The target was a NIPSNAP domain-containing protein from Tumebacillus, possibly just one domain of it. Its site was a patch of helical surface with adjoining loops, and the binder was a nanobody.

Target sequence: MAVRGFFEYRIEDGKREDYIQLIAKLRAKRTQAGLENYSVSESIDQKNLVVETFLAPSMEEYRDVEAKLLKDPETVELLQTLDTYIVGGLARKRSGFLPN

Starting nanobody: EVQLVESGGGLVQPGGSLTLSCAASGFSVLVYPIAWYRQAPGKKRELVAAIYVGGSTDYMDSVKGRFTISRDNAKNSVYLQMNSLRAEDTAVYYCARSKSRDFKNASWGQGTLVTVSS

The two are predicted to dock like this:
């Protein structure tokens, strides 16, 4: 079954421009690996709150995409950098998967 | 701020088991190599076990089959399960985070003492 996934986190004050450059590169990596309809939205009413959304053909295929990305050194470097832009690091990122 | 806090050390008899924990804050354990090192009195610090981004692991030869490194992303923690403990496993055990697989320029915890003694 197709799934709709999301990631939610806050960007550290002063990191917004750096984040924009970084997330464009991560978007390309995630899309090339198989995530569809990938978008990044900033909250209108909550400062620095960001939500990423995407589709995957199944949870199994999402997990395969994730495994592939974590084996790519360039993607790992991007994630390590993103970790420094997020309040509390990637450990504080919220995530979820919904039926599509 | 990057922090690593080890716990779970103690006194145990030969053949016993212990689980060490490394609680991380200020970074995600999912996206960095994490390792356990140990240092016995008068000896150099040595790699015991590592878990890499993507899930692969390495162990020093003398602990293979007895120790298991694992990661819990929900608790942002790394563990070392130590079974069949021997006197030569007595050491201070340190958790380390690095960007590189050789652990140069690592961030270190304060260590937890494991004593294996009858």
């Amino acid at each position: 079954m197709a799934v709709r996934g999301f990631f939610e986190y806050r960007i550290e004050d002063g990191k917004r421009e750096d984040y924009i450059q970084l997330i464009a590169k991560l978007r390309a990596k995630r899309t090339q690996a198989g995530l569809e309809n990938y978008s990044v939205s900033e909250s209108i009413d909550q400062k620095n709150l960001v939500v990423e959304t995407f589709l995957a053909p199944s949870m199994e295929e999402y997990r395969d995409v994730e495994a592939k990305l974590l084996k790519d050194p360039e993607t790992v470097e991007l994630l390590q950098t993103l970790d420094t832009y997020i309040v509390g690091g990637l450990a504080r990122k919220r995530s979820g998967f919904l039926p599509n | 701020e990057v922090q690593l806090v080890e716990s779970g050390g103690g006194l145990v008899q030969p053949g016993g088991s212990l689980t060490l924990s490394c609680a991380a804050s200020g970074f995600s354990v999912l996206v960095y190599p994490i390792a356990w090192y140990r240092q016995a009195p008068g000896k150099k610090r040595e790699l015991v076990a590592a878990i890499y981004v993507g899930g692969s692991t390495d162990y020093m030869d003398s602990v293979k089959g007895r120790f298991t490194i694992s990661r819990d992303n929900a608790k942002n923690s790394v563990y070392l399960q130590m079974n069949s403990l021997r006197a030569e496993d007595t050491a201070v055990y340190y958790c380390a985070r690095s960007k590189s697989r050789d652990f140069k320029n690592a961030s270190w915890g304060q260590g937890t003492l494991v004593t294996v003694s009858s």

All structures and binding outcomes here were predicted, not measured. Numbering runs sequentially along each chain, without an antibody scheme.

The starting nanobody relied mainly on CDR1, where S28, L30, V31 and Y32 together met the target's L70, L79, Q80, D83 and L90. In CDR2, V53 lay against target L70 and V76, while framework N76 touched target A91. Each round modified the best design so far, and only improvements were carried forward.

Round 1 made the CDR1 swaps G26A and S28A, and was predicted to be neutral. Position 26 still only grazed the target. A28, like serine, contacted target L90 and bonded to D83 through its backbone, suggesting that the serine hydroxyl added little.

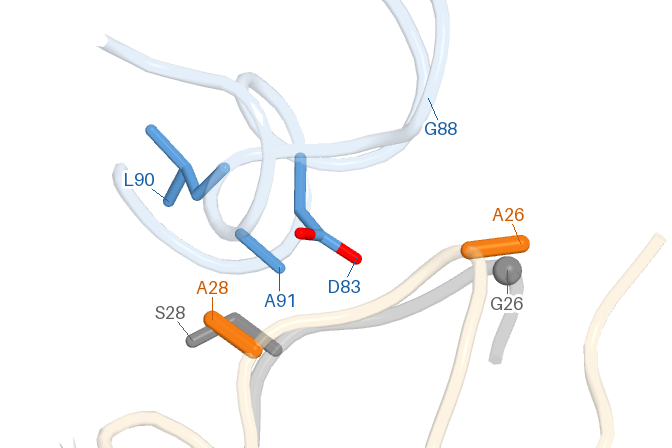
G26A and S28A near target D83, G88 and L90, with old side chains gray, new ones orange and target residues blue. Only one of the repeated predictions is pictured each time, with dashes for its possible hydrogen bonds; the text goes by what most predictions agree on, which may be fewer bonds.

Round 2, V31Q with V53I, gave a far poorer predicted binder. V31 had nestled among target L79, Q80 and L90, and V53 against L70 and V76. The variant could not be placed reliably; longer side chains, one of them polar, may have suited these largely hydrophobic spots badly.

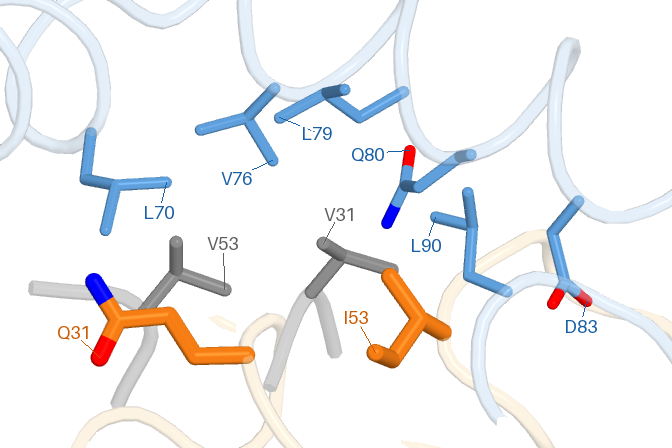
V31Q and V53I with target L70, V76, L79, Q80 and L90.

In round 3, G26Y and S28R were predicted to impair binding greatly. Small residues had sat beside target D83, and their replacements left the binding mode uncertain. Arginine can pair with aspartate, but added bulk perhaps outweighed any attraction.

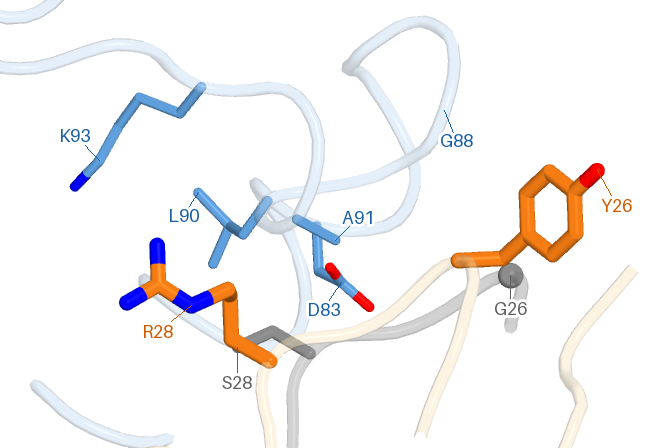
G26Y and S28R beside target D83, G88, L90 and K93.

Round 4 tried V31L and V53L, which came out far behind in the prediction. No trustworthy arrangement replaced the valines' contacts with the target's helices. Leucine is also hydrophobic, so size or shape probably mattered at one or both positions.

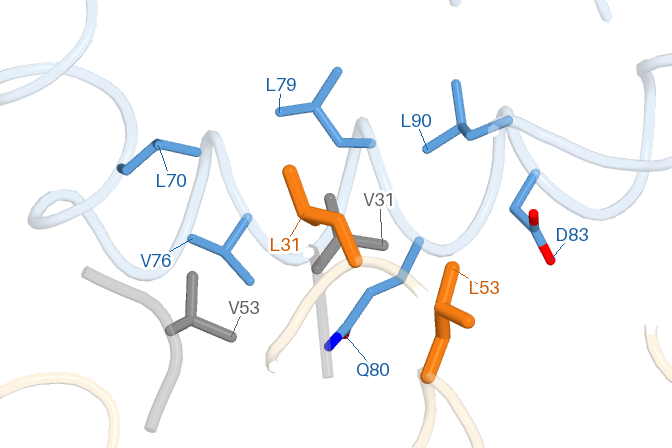
V31L and V53L among target L70, V76, L79 and L90.

V31N and Y32N, in round 5, were predicted to be strongly deleterious. Both original residues had rested against target Q80 and hydrogen-bonded with it. The new contacts were unresolved, but two asparagines would offer much less nonpolar surface to bury.

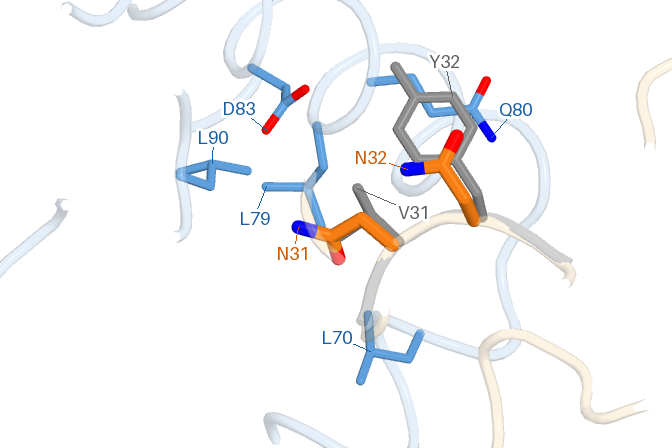
V31N and Y32N overlaid on the earlier pose, near target L79, Q80 and D83.

Round 6 combined S28G and V29L, producing a better predicted binder. G28 gave up contact with target L90 but kept the backbone hydrogen bond to D83, and the binder's Y32 now also lay against D83. Neither residue at position 29 steadily touched the target. Glycine's flexibility may have let the loop settle differently, though leucine could have contributed indirectly. Both swaps entered the best design so far.

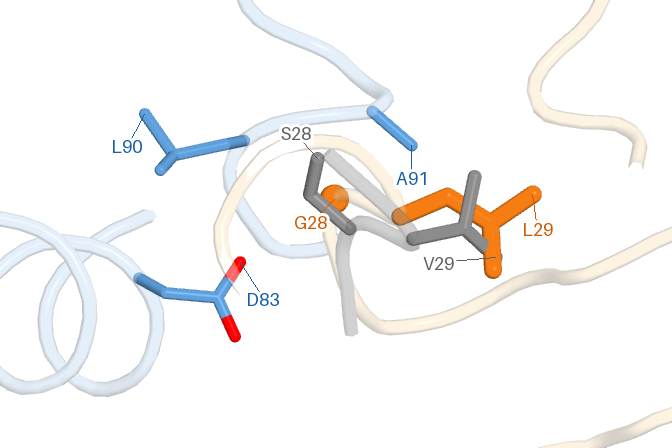
S28G and V29L with target D83, L90 and A91.

Round 7 paired G28S with S100T in CDR3 and was predicted to impair binding. Serine added hydrogen bonds to target D83 and the backbone of L90 and A91, while binder position 100 still made no lasting contact. However, the binder's Y32 no longer rested against D83, a loss that may have outweighed the extra bonds.

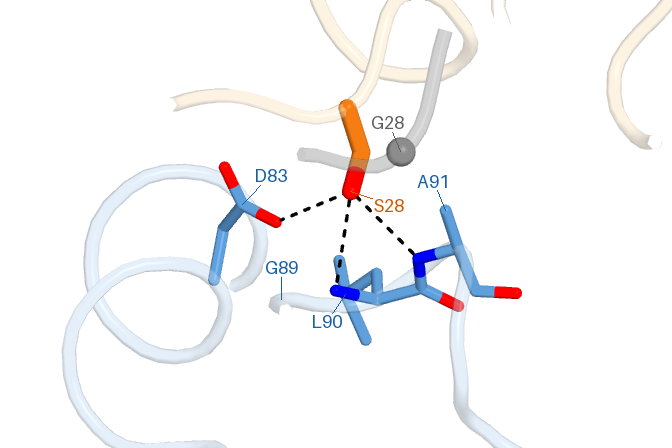
G28S beside target D83, G89, L90 and A91.

With G26N and G28V, round 8 fell far behind in the prediction. G26 had skimmed the target's G88 and G89, and G28 had bonded to D83. The variant found no dependable placement, possibly because this stretch of CDR1 could not accommodate larger, less flexible residues.

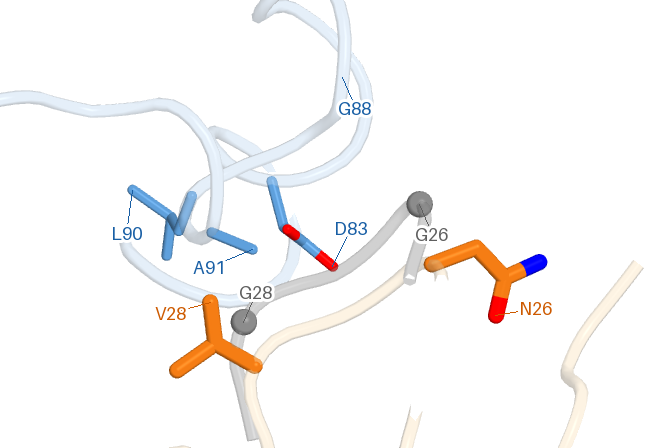
G26N and G28V near target D83, G88 and L90.

Round 9 introduced F27E and Y32F, making a much poorer predicted binder. F27 had brushed target D83 and G88 through A91, while Y32 had hydrogen-bonded to D83. The new geometry was uncertain. A negative charge near that aspartate and the missing tyrosine hydroxyl were both plausible costs.

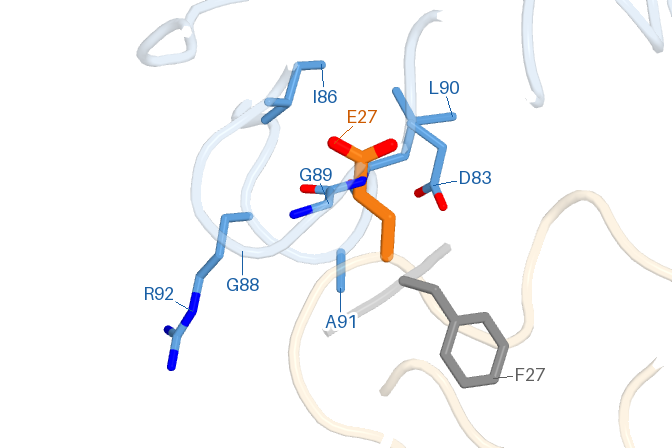
F27E overlaid on the earlier pose, near target D83, G88, G89, L90 and A91.

In round 10, G28S and L30Y were predicted to be deleterious. Serine again added bonds to the backbone of target L90 and A91, and Y30 leaned on target L70 as leucine had. These contacts did not explain the decline.

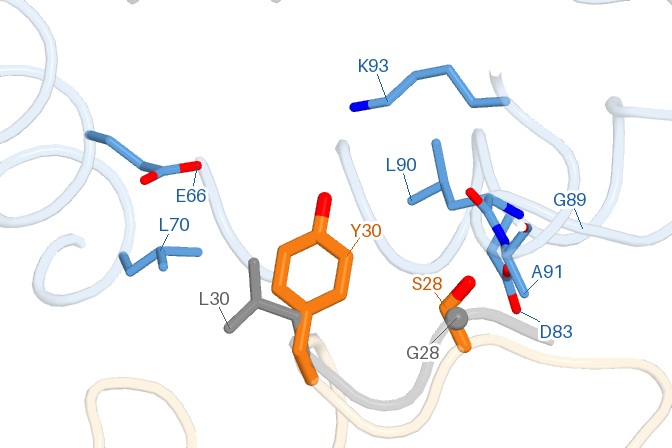
G28S and L30Y with target L70, D83, L90 and A91.

The swaps of round 11, F27N and V31E, were predicted to impair binding severely. F27 had touched the target only lightly, whereas V31 had sat against its L79 and L90. No convincing complex emerged, perhaps because burying a carboxylate between leucines is costly.

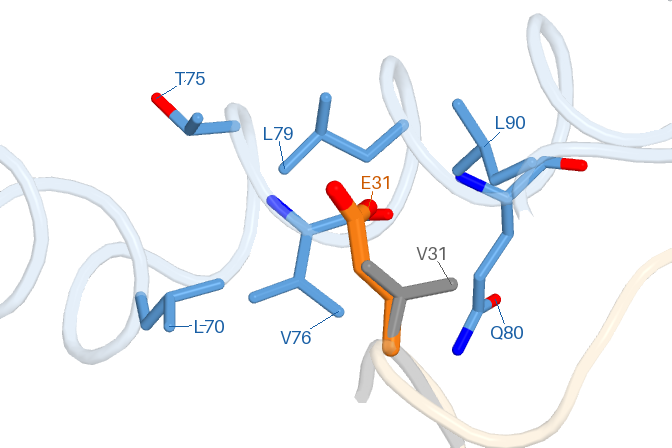
V31E overlaid on the earlier pose, among target V76, L79, Q80 and L90.

Round 12 tested G28R with Y32N and came out far behind in the prediction. Both old residues had hydrogen-bonded to target D83, and neither new one could be located with confidence. Arginine may have crowded the backbone's approach, while asparagine lacked the ring that had covered target Q80 and D83.

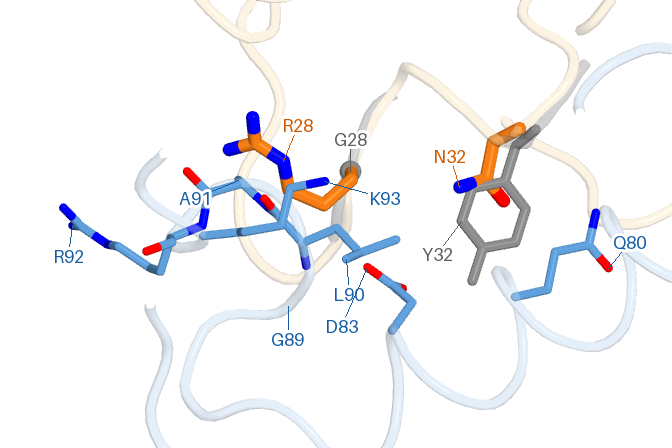
G28R and Y32N overlaid on the earlier pose, beside target Q80, D83 and L90.

G28S and V31L made the round 13 variant a far poorer predicted binder. S28 touched target L90. L31 kept target L79 and its backbone bond to Q80, but traded packing against Q80 and L90 for D83. Elsewhere, the binder's Y32 lost its packing against target D83, as did V53 against L70. The longer leucine may have displaced its neighbours, although the Y32 loss had also accompanied G28S in round 7.

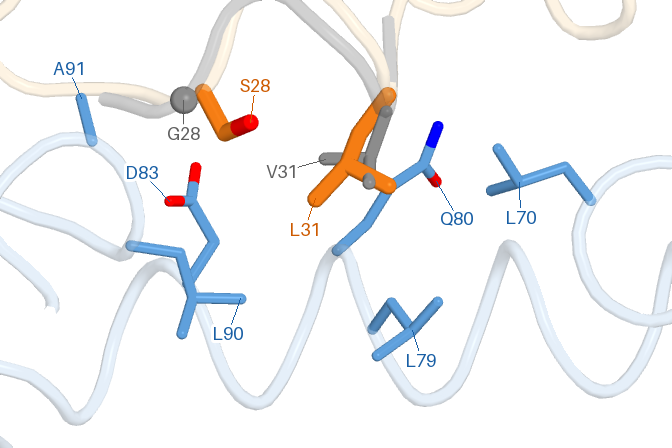
G28S and V31L with target L70, L79, Q80, D83 and L90.

Round 14, G28A with Y32T, was predicted to be highly deleterious. The model left it unclear what became of the contacts with target Q80 and D83. Threonine probably could not span both as tyrosine had. Alanine had been tolerated in round 1, though in a different background.

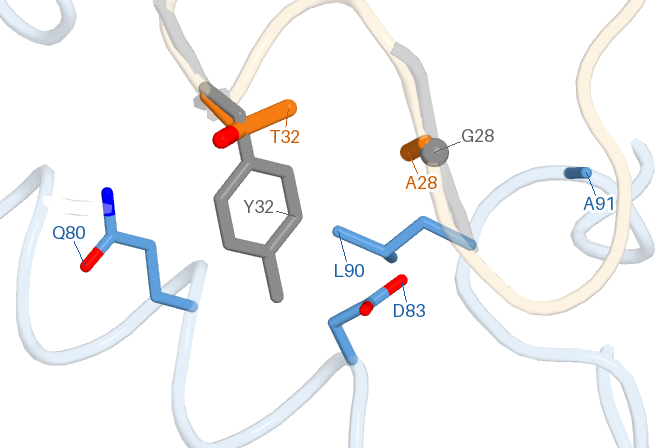
G28A and Y32T overlaid on the earlier pose, near target Q80, D83 and L90.

Round 15 brought G28E and Y32F, predicted to impair binding sharply. With no reliable structure, the explanation was tentative: glutamate could repel target D83 where glycine had bonded to it, and phenylalanine kept the ring but lacked a hydroxyl to offer that aspartate.

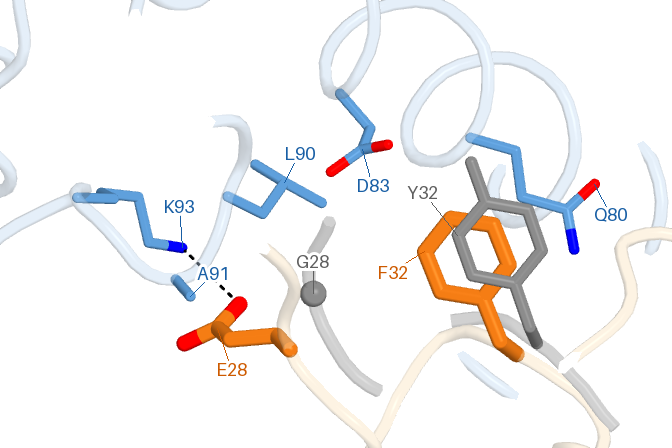
G28E and Y32F beside target Q80, D83 and L90.

In round 16, G28N and L30Y yielded a much poorer predicted binder. The old residues had met target D83 and L70 respectively, but the variant's position was poorly defined. Round 10 differed only in having serine at 28 and suffered less, suggesting that asparagine fitted worse there.

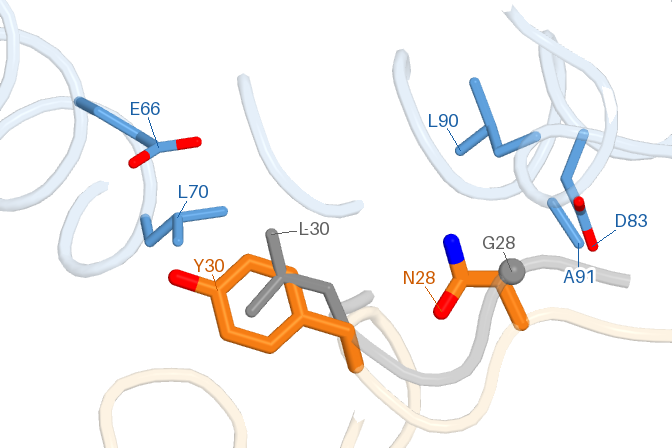
G28N and L30Y near target L70, D83 and L90.

Round 17 joined L29V to L30Y and came out far ahead in the prediction. Position 29 still had no steady contact. Where L30 had touched target L70, Y30 now lay against L90 and hydrogen-bonded to K93, a pairing that suits a ring tipped with a hydroxyl. In round 10, beside S28 and L29, the same tyrosine had stayed on L70, so its benefit probably depended on the neighbouring loop residues. Both swaps were kept.

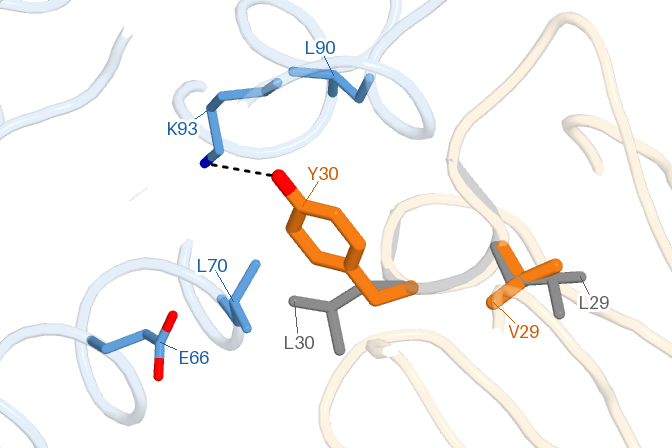
L29V and L30Y with target E66, L70, L90 and K93.

The round 17 design was the best overall and a far better predicted binder than the start. With valine restored at 29, it differed only by S28G and L30Y.

Final nanobody: EVQLVESGGGLVQPGGSLTLSCAASGFGVYVYPIAWYRQAPGKKRELVAAIYVGGSTDYMDSVKGRFTISRDNAKNSVYLQMNSLRAEDTAVYYCARSKSRDFKNASWGQGTLVTVSS

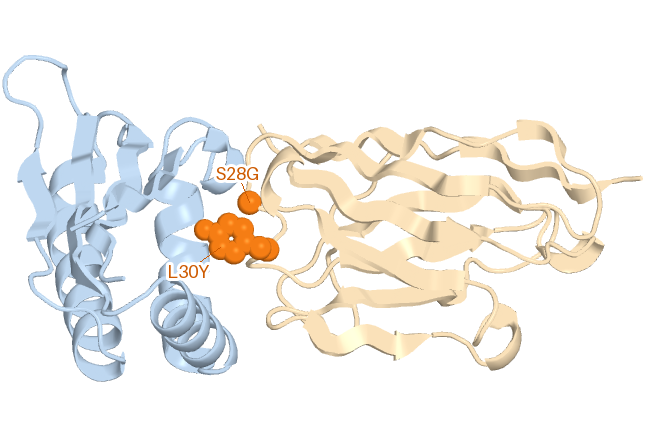
The whole final complex, with the target pale blue, the binder pale orange and side chains that differ from the start as orange spheres.

For this target, the predictions favored an interface carried by CDR1. They preferred glycine at 28, its backbone bonded to target D83, and tyrosine at 30, which reached target L90 and K93 when preceded by G28 and V29. Compact, hydrophobic valine at 31 fitted among target L79, Q80 and L90, while tyrosine at 32 covered Q80 and bonded to D83. The binder's V53 added support against target L70 and V76, and its N76 against A91.

The predictions disfavored variants with bulky or charged residues at 28, longer or polar ones at 31, or any tested replacement of Y32. Variants with large residues at 26, polar ones at 27 or larger ones at 53 also fared badly. Because swaps came in pairs, these cautions apply most firmly to the combinations tried.